Target, the HisH subunit of bacterial imidazole glycerol phosphate synthase: MLAILDYKAGNQTSVQRALNKLGIPNQITSDKEVLSKATGIIFPGVGAAGQAMDELTSGGLDELLKDLVQQKKPLLGICVGCQILLDYSEENDTQALSVIPGECRLFNPSWEDYEGVPIRVPHMGWNQIELKQDCILFKDIDPEAHFYFVHSYYPAPEEKYIIGETIYGRPFCSLHGREGLWAVQFHPEKSGRPGLKLLSNFYEYCKEVSDA

Starting binder, a 125-residue nanobody: QVQLQESGGGLVQAGGSLRLSCTTSGFTFYPVEDSWFRQAPGEEREFVGAIMWGIGSTDYADSVEGRFTISRDNAKNTFYLQMNSLKTEDTAVYYCAREYIVDRSTGSLELQEVWGQGTQVTVSS

Here is the predicted structure of the unmutated complex.
Amino acid sequence: MLAILDYKAGNQTSVQRALNKLGIPNQITSDKEVLSKATGIIFPGVGAAGQAMDELTSGGLDELLKDLVQQKKPLLGICVGCQILLDYSEENDTQALSVIPGECRLFNPSWEDYEGVPIRVPHMGWNQIELKQDCILFKDIDPEAHFYFVHSYYPAPEEKYIIGETIYGRPFCSLHGREGLWAVQFHPEKSGRPGLKLLSNFYEYCKEVSDA
Amino acid sequence: QVQLQESGGGLVQAGGSLRLSCTTSGFTFYPVEDSWFRQAPGEEREFVGAIMWGIGSTDYADSVEGRFTISRDNAKNTFYLQMNSLKTEDTAVYYCAREYIVDRSTGSLELQEVWGQGTQVTVSS
Repeated sequence: MLAILDYKAGNQTSVQRALNKLGIPNQITSDKEVLSKATGIIFPGVGAAGQAMDELTSGGLDELLKDLVQQKKPLLGICVGCQILLDYSEENDTQALSVIPGECRLFNPSWEDYEGVPIRVPHMGWNQIELKQDCILFKDIDPEAHFYFVHSYYPAPEEKYIIGETIYGRPFCSLHGREGLWAVQFHPEKSGRPGLKLLSNFYEYCKEVSDA
Repeated sequence: QVQLQESGGGLVQAGGSLRLSCTTSGFTFYPVEDSWFRQAPGEEREFVGAIMWGIGSTDYADSVEGRFTISRDNAKNTFYLQMNSLKTEDTAVYYCAREYIVDRSTGSLELQEVWGQGTQVTVSS
């Protein structure tokens, strides 16, 4: 059973619909007992980093997530959930969870695409991921698959945590983490078949770790 | 504020076809996804299908895949659900919805949803 963290800053229902289509048992919850017993955690989010951190800290979920990560509970961060796993975000000058070293930065609107046109902020639309390391989340996913992005700030983790990059003017990290702790800037729940496959691969990983 | 209105519901015999329309009015800043849901009496609202803005990829619930098709006509501010090979278990109130992004003054993005009022579809045996 995958737990979808409910901290009032995300699109938990869209994630749940994707998991239900895959036949993956899941629950949207903030209950610490349910989260502790879950096979893996999905940490979604849309909105402001500062507001997301306020909601997490007000319920003590920030400390719970850190404890679960220390216990090697599998976790997948999505969008804002991806960003606030880092140390800091320029959005609202936010001190974040500090689970993975790095920071989030605002896109520079002076960056240009390959045709010399300045990028728009926010980055919104379909884009590709170039893997810089092997990643089980991308098992059996077309290397040219497109995923849905909608964000004004991008993750800039320390280099060893960069798993995938996306080009938007310049390369930025679109997938960071390490085995068992992954974070994606895009929305797999809105990315069609490749996104569903990524979620399925995460669940399969969670089951394998739970069985071990 | 964007508003959605369904039309095209009604009574149809099993094996028949029906086309639902969802007409949008008002301003939508950054539309993301247009979708259809349904709710039978005593049941929870269930996802039927969706079409993404941009490349137009579609997704359908297993129970309707191959029978239902979503399309969009931006010139008419309308998206559709074409329902073929209808079964009695397709009887429900059908709702359209739009997911869209609002860009808050702080540069933060927020997902919003808007729903229609629903239209009854009844499939008789």

The site consists of target loops and strands, together with the helical residues R17 and K21. In the binder's CDR3, L109 rests against target P122, V150 and H151, S108 hydrogen-bonds to target E91, and E99 forms a salt bridge with target K190. CDR1 and CDR2 cover target M124, W126, Y148 and K190, while binder D59 and D62 pair with target K21. Numbering runs sequentially along each chain and follows no antibody scheme.

All structures and binding changes described here are computed predictions, not experimental observations. Each mutant is made from, and compared with, the best design so far, called the working design.

## Mutant 1: positions 33 and 108

Substituting E to R at position 33 and S to G at position 108 makes the binder's predicted binding far worse. Originally, binder E33 grazes target K190, and binder S108 lies against target A48 while hydrogen-bonding to E91. The mutant cannot be placed reliably. A positive charge beside a lysine and the loss of a hydroxyl could both hurt, but their effects are not separated.

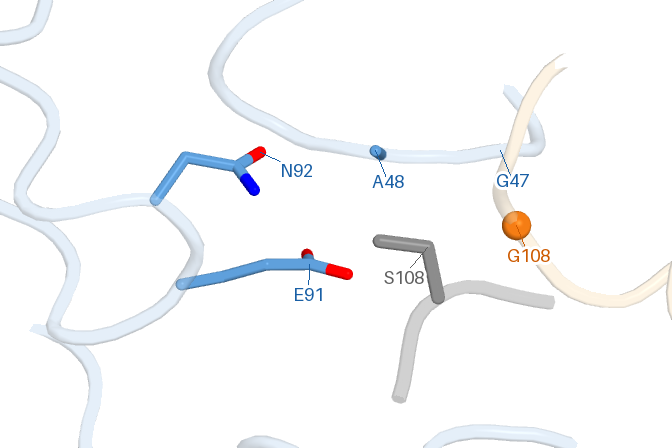
S to G at position 108, with the old side chain in gray, the new residue in orange, and target G47, A48, E91 and N92 in blue. These views use one predicted model apiece and draw its polar contacts as dashes; a bond that most other predictions lack is treated as absent in the text.

## Mutant 2: position 108

With S to N at position 108 applied, binding is predicted to be reduced. No dependable pose emerges. Asparagine can also form hydrogen bonds, so its larger amide may simply fit poorly where serine meets target A48 and E91.

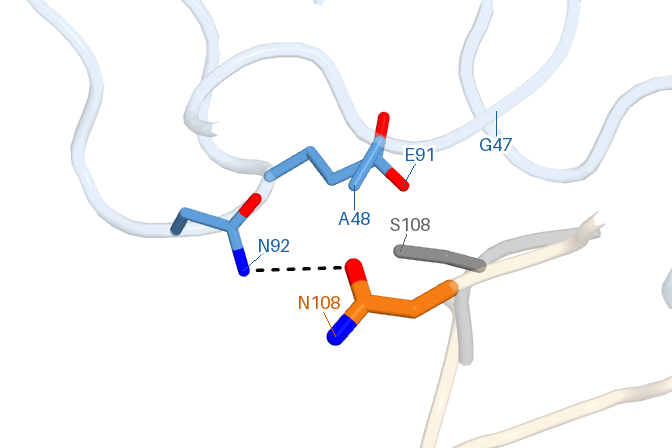
S to N at position 108, near target G47, A48, E91 and N92.

## Mutant 3: position 109

The mutant with L to W at position 109 is computed to bind more weakly than the working design. The leucine sits against target P122, V150 and H151, with a main-chain hydrogen bond to target G47. Tryptophan is plausibly too bulky for this spot, although the mutant's pose is too uncertain to show it.

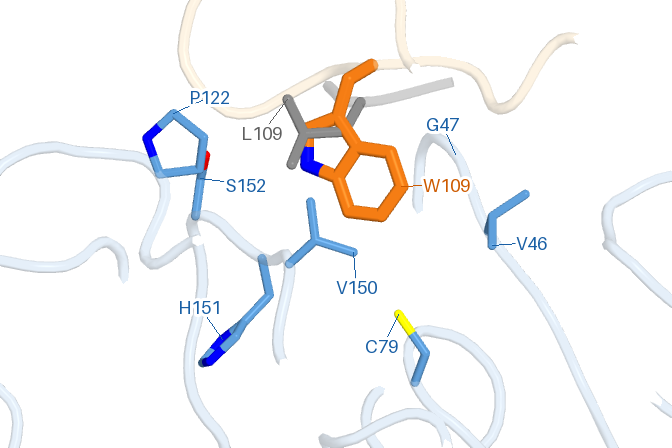
L to W at position 109, among target residues including G47, P122, V150 and H151.

## Mutant 4: position 103

The prediction for D to M at position 103 is improved binding. This CDR3 aspartate only brushes target P122, whereas methionine packs against it. A flexible nonpolar chain probably suits the proline ring better than a carboxylate does. The mutant becomes the working design.

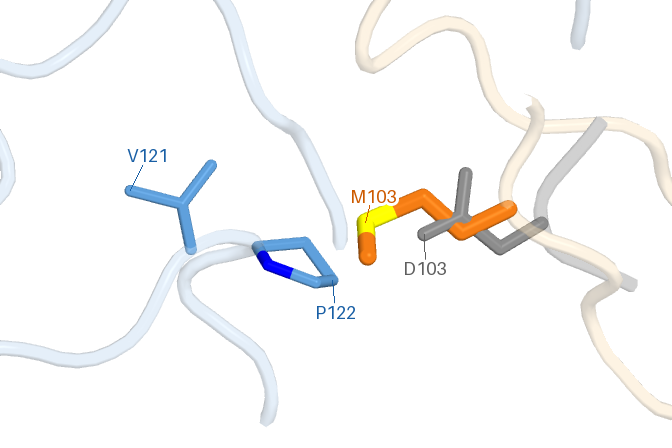
D to M at position 103, beside target V121 and P122.

## Mutant 5: position 32

The binder is modified by V to Y at position 32, and its predicted affinity falls. This CDR1 valine contacts target Y148 and K190, but tyrosine keeps no consistent contact. The ring likely cannot fit the space that the compact valine fills.

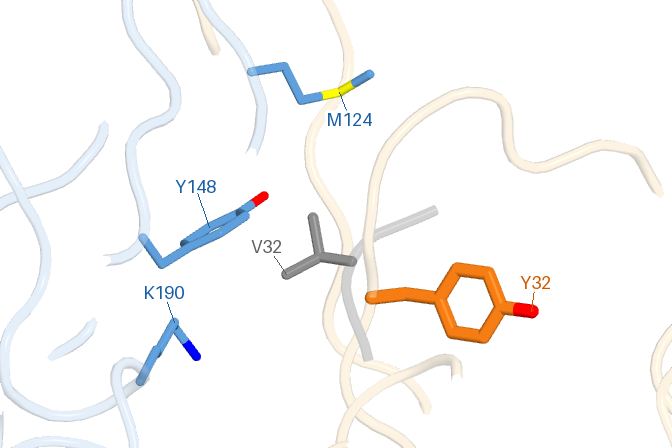
V to Y at position 32, with target M124, Y148 and K190.

## Mutant 6: positions 59 and 99

Together, D to Y at position 59 and E to Y at position 99 push predicted binding sharply downward. In the working design, these acids form salt bridges with target K21 and K190, respectively. The mutant has no reliable pose. Lost charge or added bulk could be responsible, at either position or both.

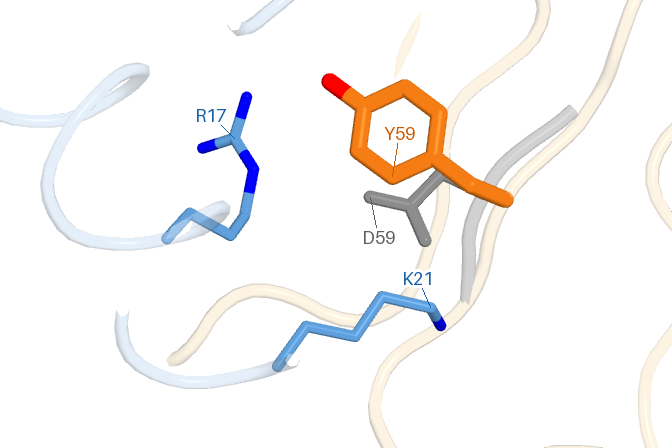
D to Y at position 59, with the mutant laid onto the earlier design's pose near target R17 and K21.

## Mutant 7: position 33

Substituting E to D at position 33 makes modelled binding worse. In the current working design, binder E33 forms salt bridges with both R17 and K190 of the target, whereas aspartate keeps only the K190 bridge. Since the charge is unchanged, shorter reach is the likely cause.

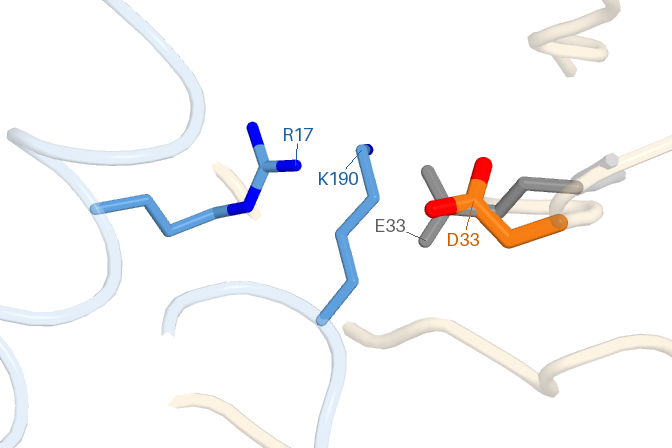
E to D at position 33, with target R17 and K190.

## Mutant 8: position 108

With S to Y at position 108 in place, binding is expected to be reduced. Tyrosine lies against target A48 and hydrogen-bonds to Q51, but the serine's bond to target E91 disappears, and binder Y30 loses contact with target P122. As with asparagine, the position appears to tolerate a larger side chain poorly.

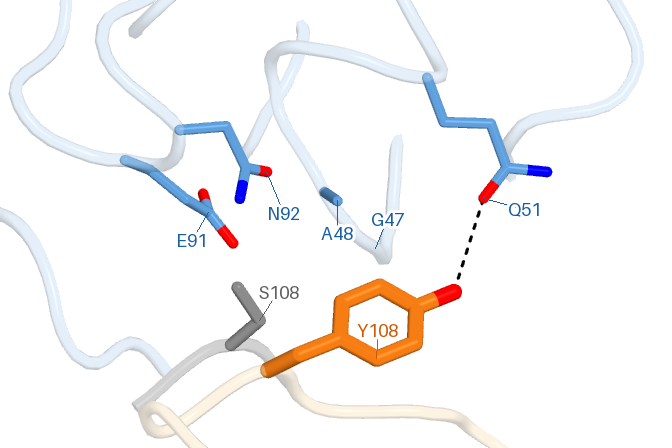
S to Y at position 108, near target residues including A48, Q51 and E91.

## Mutant 9: position 59

The mutant with D to P at position 59 is predicted to bind more weakly than the working design. The aspartate's salt bridge to target K21 is lost, and proline makes no lasting contact in return. Proline also restricts the backbone and lacks an amide hydrogen, so the cost may come from disturbing CDR2 rather than from charge alone.

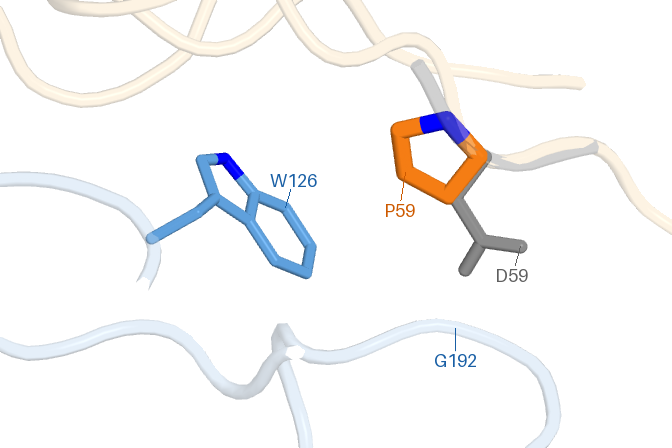
D to P at position 59, with the old binder laid onto the new pose and target W126 and G192 drawn.

## Mutant 10: position 111

For L to I at position 111, the computed result is impaired binding. Both side chains contact target V46, and isoleucine also touches target K190. Elsewhere, binder I101 gains contact with target M124, but binder Y30 leaves target P122 and binder Y60 loses its backbone hydrogen bond to target K21. Branching nearer the backbone may shift CDR3 and change how the whole binder sits.

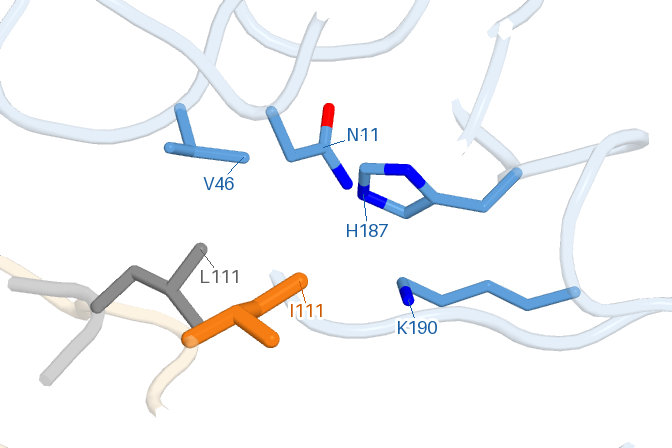
L to I at position 111, with target N11, V46, H187 and K190.

## Mutant 11: position 106

When the binder is modified by T to R at position 106, its predicted affinity rises. Both residues make a backbone hydrogen bond to target Y153, so the contacts do not explain the gain. R106 joins M103 in the working design.

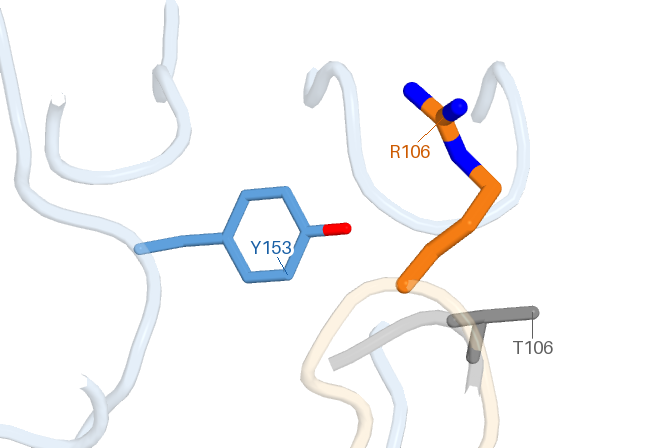
T to R at position 106, beside target Y153.

## Mutant 12: position 109

L to F at position 109 drives predicted binding steeply downward. Phenylalanine retains the leucine's contacts with target V150 and H151 but not with P122. Binder Y30 also loses target P122 and binder V32 loses target K190, although binder I101 gains target M124. Taken with the tryptophan mutant, this suggests that an aromatic ring is the wrong shape for the space.

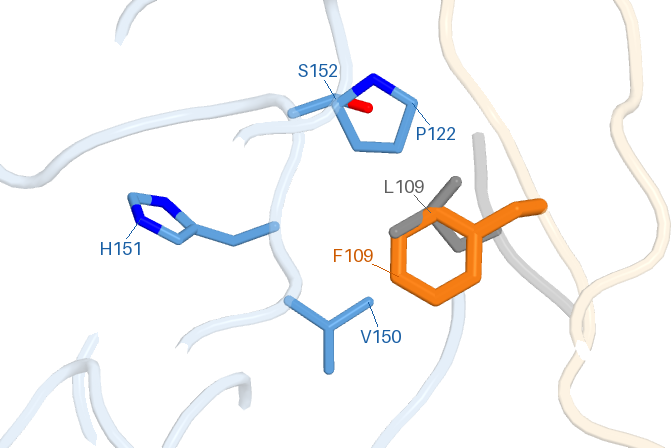
L to F at position 109, with target P122, V150, H151 and S152.

## Mutant 13: position 53

Substituting W to G at position 53 leaves predicted binding about the same. This CDR2 tryptophan hardly reaches target W126, and glycine makes a backbone hydrogen bond to that residue. The large ring seems to add little, or the new bond offsets its removal. The substitution is not carried forward.

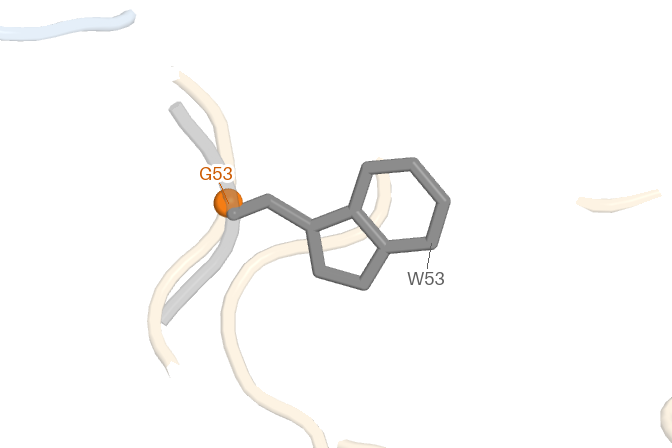
W to G at position 53, with no target residue close enough to draw.

## Mutant 14: positions 55 and 59

With I to G at position 55 and D to N at position 59 applied, binding is predicted to be enhanced. Binder I55 gives up its packing against target W126, binder D59 gives up its salt bridge with target K21, and neither replacement holds a stable contact. Binder E33 also loses its bridge to target R17. However, target W126 now receives a backbone hydrogen bond from binder G54 and packing from binder S57. CDR2 may settle more favorably around this tryptophan, but neither substitution can be credited alone. Both enter the working design.

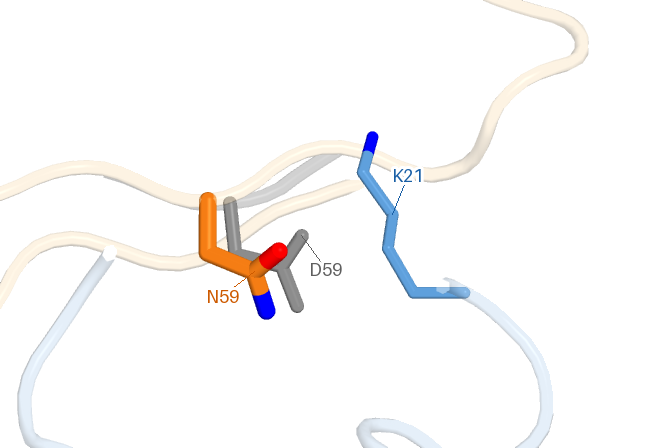
D to N at position 59, near target K21.

## Mutant 15: positions 32 and 108

The mutant combining V to Y at position 32 and S to G at position 108 is computed to bind far more weakly than the working design. It removes the valine that meets target Y148 and K190 and the hydroxyl that bonds to target E91, and no trustworthy pose results. Binder Y32 is already unfavorable in an earlier background, but the share due to glycine is unknown.

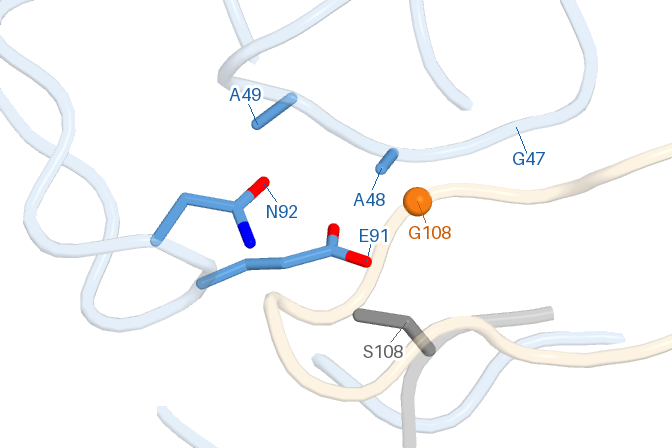
S to G at position 108, with the mutant laid onto the earlier design's pose near target residues including A48, E91 and N92.

## Mutant 16: position 105

The prediction for S to G at position 105 is essentially unaltered binding. Neither residue maintains contact with the target, which probably explains why this CDR3 position tolerates the change. The working design keeps serine.

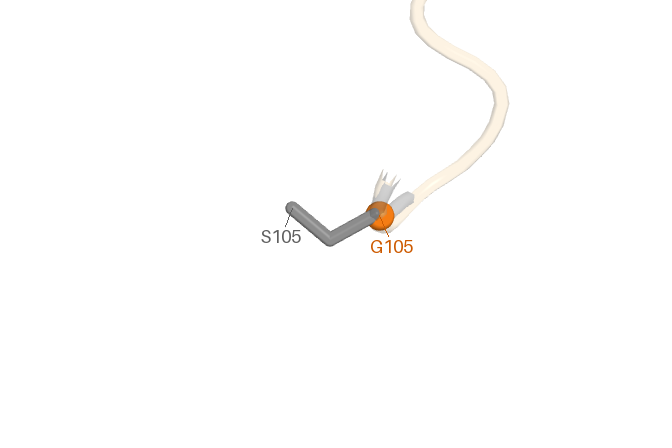
S to G at position 105, with no target residue near enough to show.

## The resulting design

The best design overall is mutant 14: QVQLQESGGGLVQAGGSLRLSCTTSGFTFYPVEDSWFRQAPGEEREFVGAIMWGGGSTNYADSVEGRFTISRDNAKNTFYLQMNSLKTEDTAVYYCAREYIVMRSRGSLELQEVWGQGTQVTVSS

It carries I to G at position 55, D to N at position 59, D to M at position 103 and T to R at position 106. It is predicted to bind far better than the starting binder, and its interface is modelled with confidence.

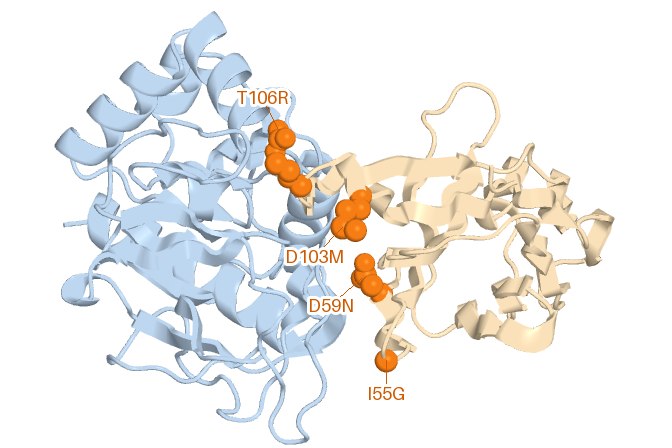
The final complex, with the target in pale blue, the binder in pale orange and the side chains that differ from the start as orange spheres.

## What the predictions favor

In CDR3, the predictions favor leucine at 109 against target P122, V150 and H151, leucine at 111 against target V46, and a small hydrogen-bonding serine at 108 facing target E91. Nonpolar methionine is preferred to aspartate at 103, and arginine to threonine at 106, the latter for unclear reasons.

Around target K190, they favor a compact valine at binder position 32 and a long acidic side chain at 33. Binder E99 also pairs with this lysine, although its contribution is not isolated. CDR2 can engage target W126 through binder M52, G54 and S57 without a hydrophobic side chain at 55. The acid at 59 is dispensable alongside G55, with framework D62 and E65 pairing with target K21.

The predictions argue against aromatic residues at binder positions 32, 108 and 109, and against proline at 59. They also disfavor the seemingly conservative aspartate at 33, asparagine at 108 and isoleucine at 111, suggesting that this target requires the right side-chain length and shape as well as the right chemistry.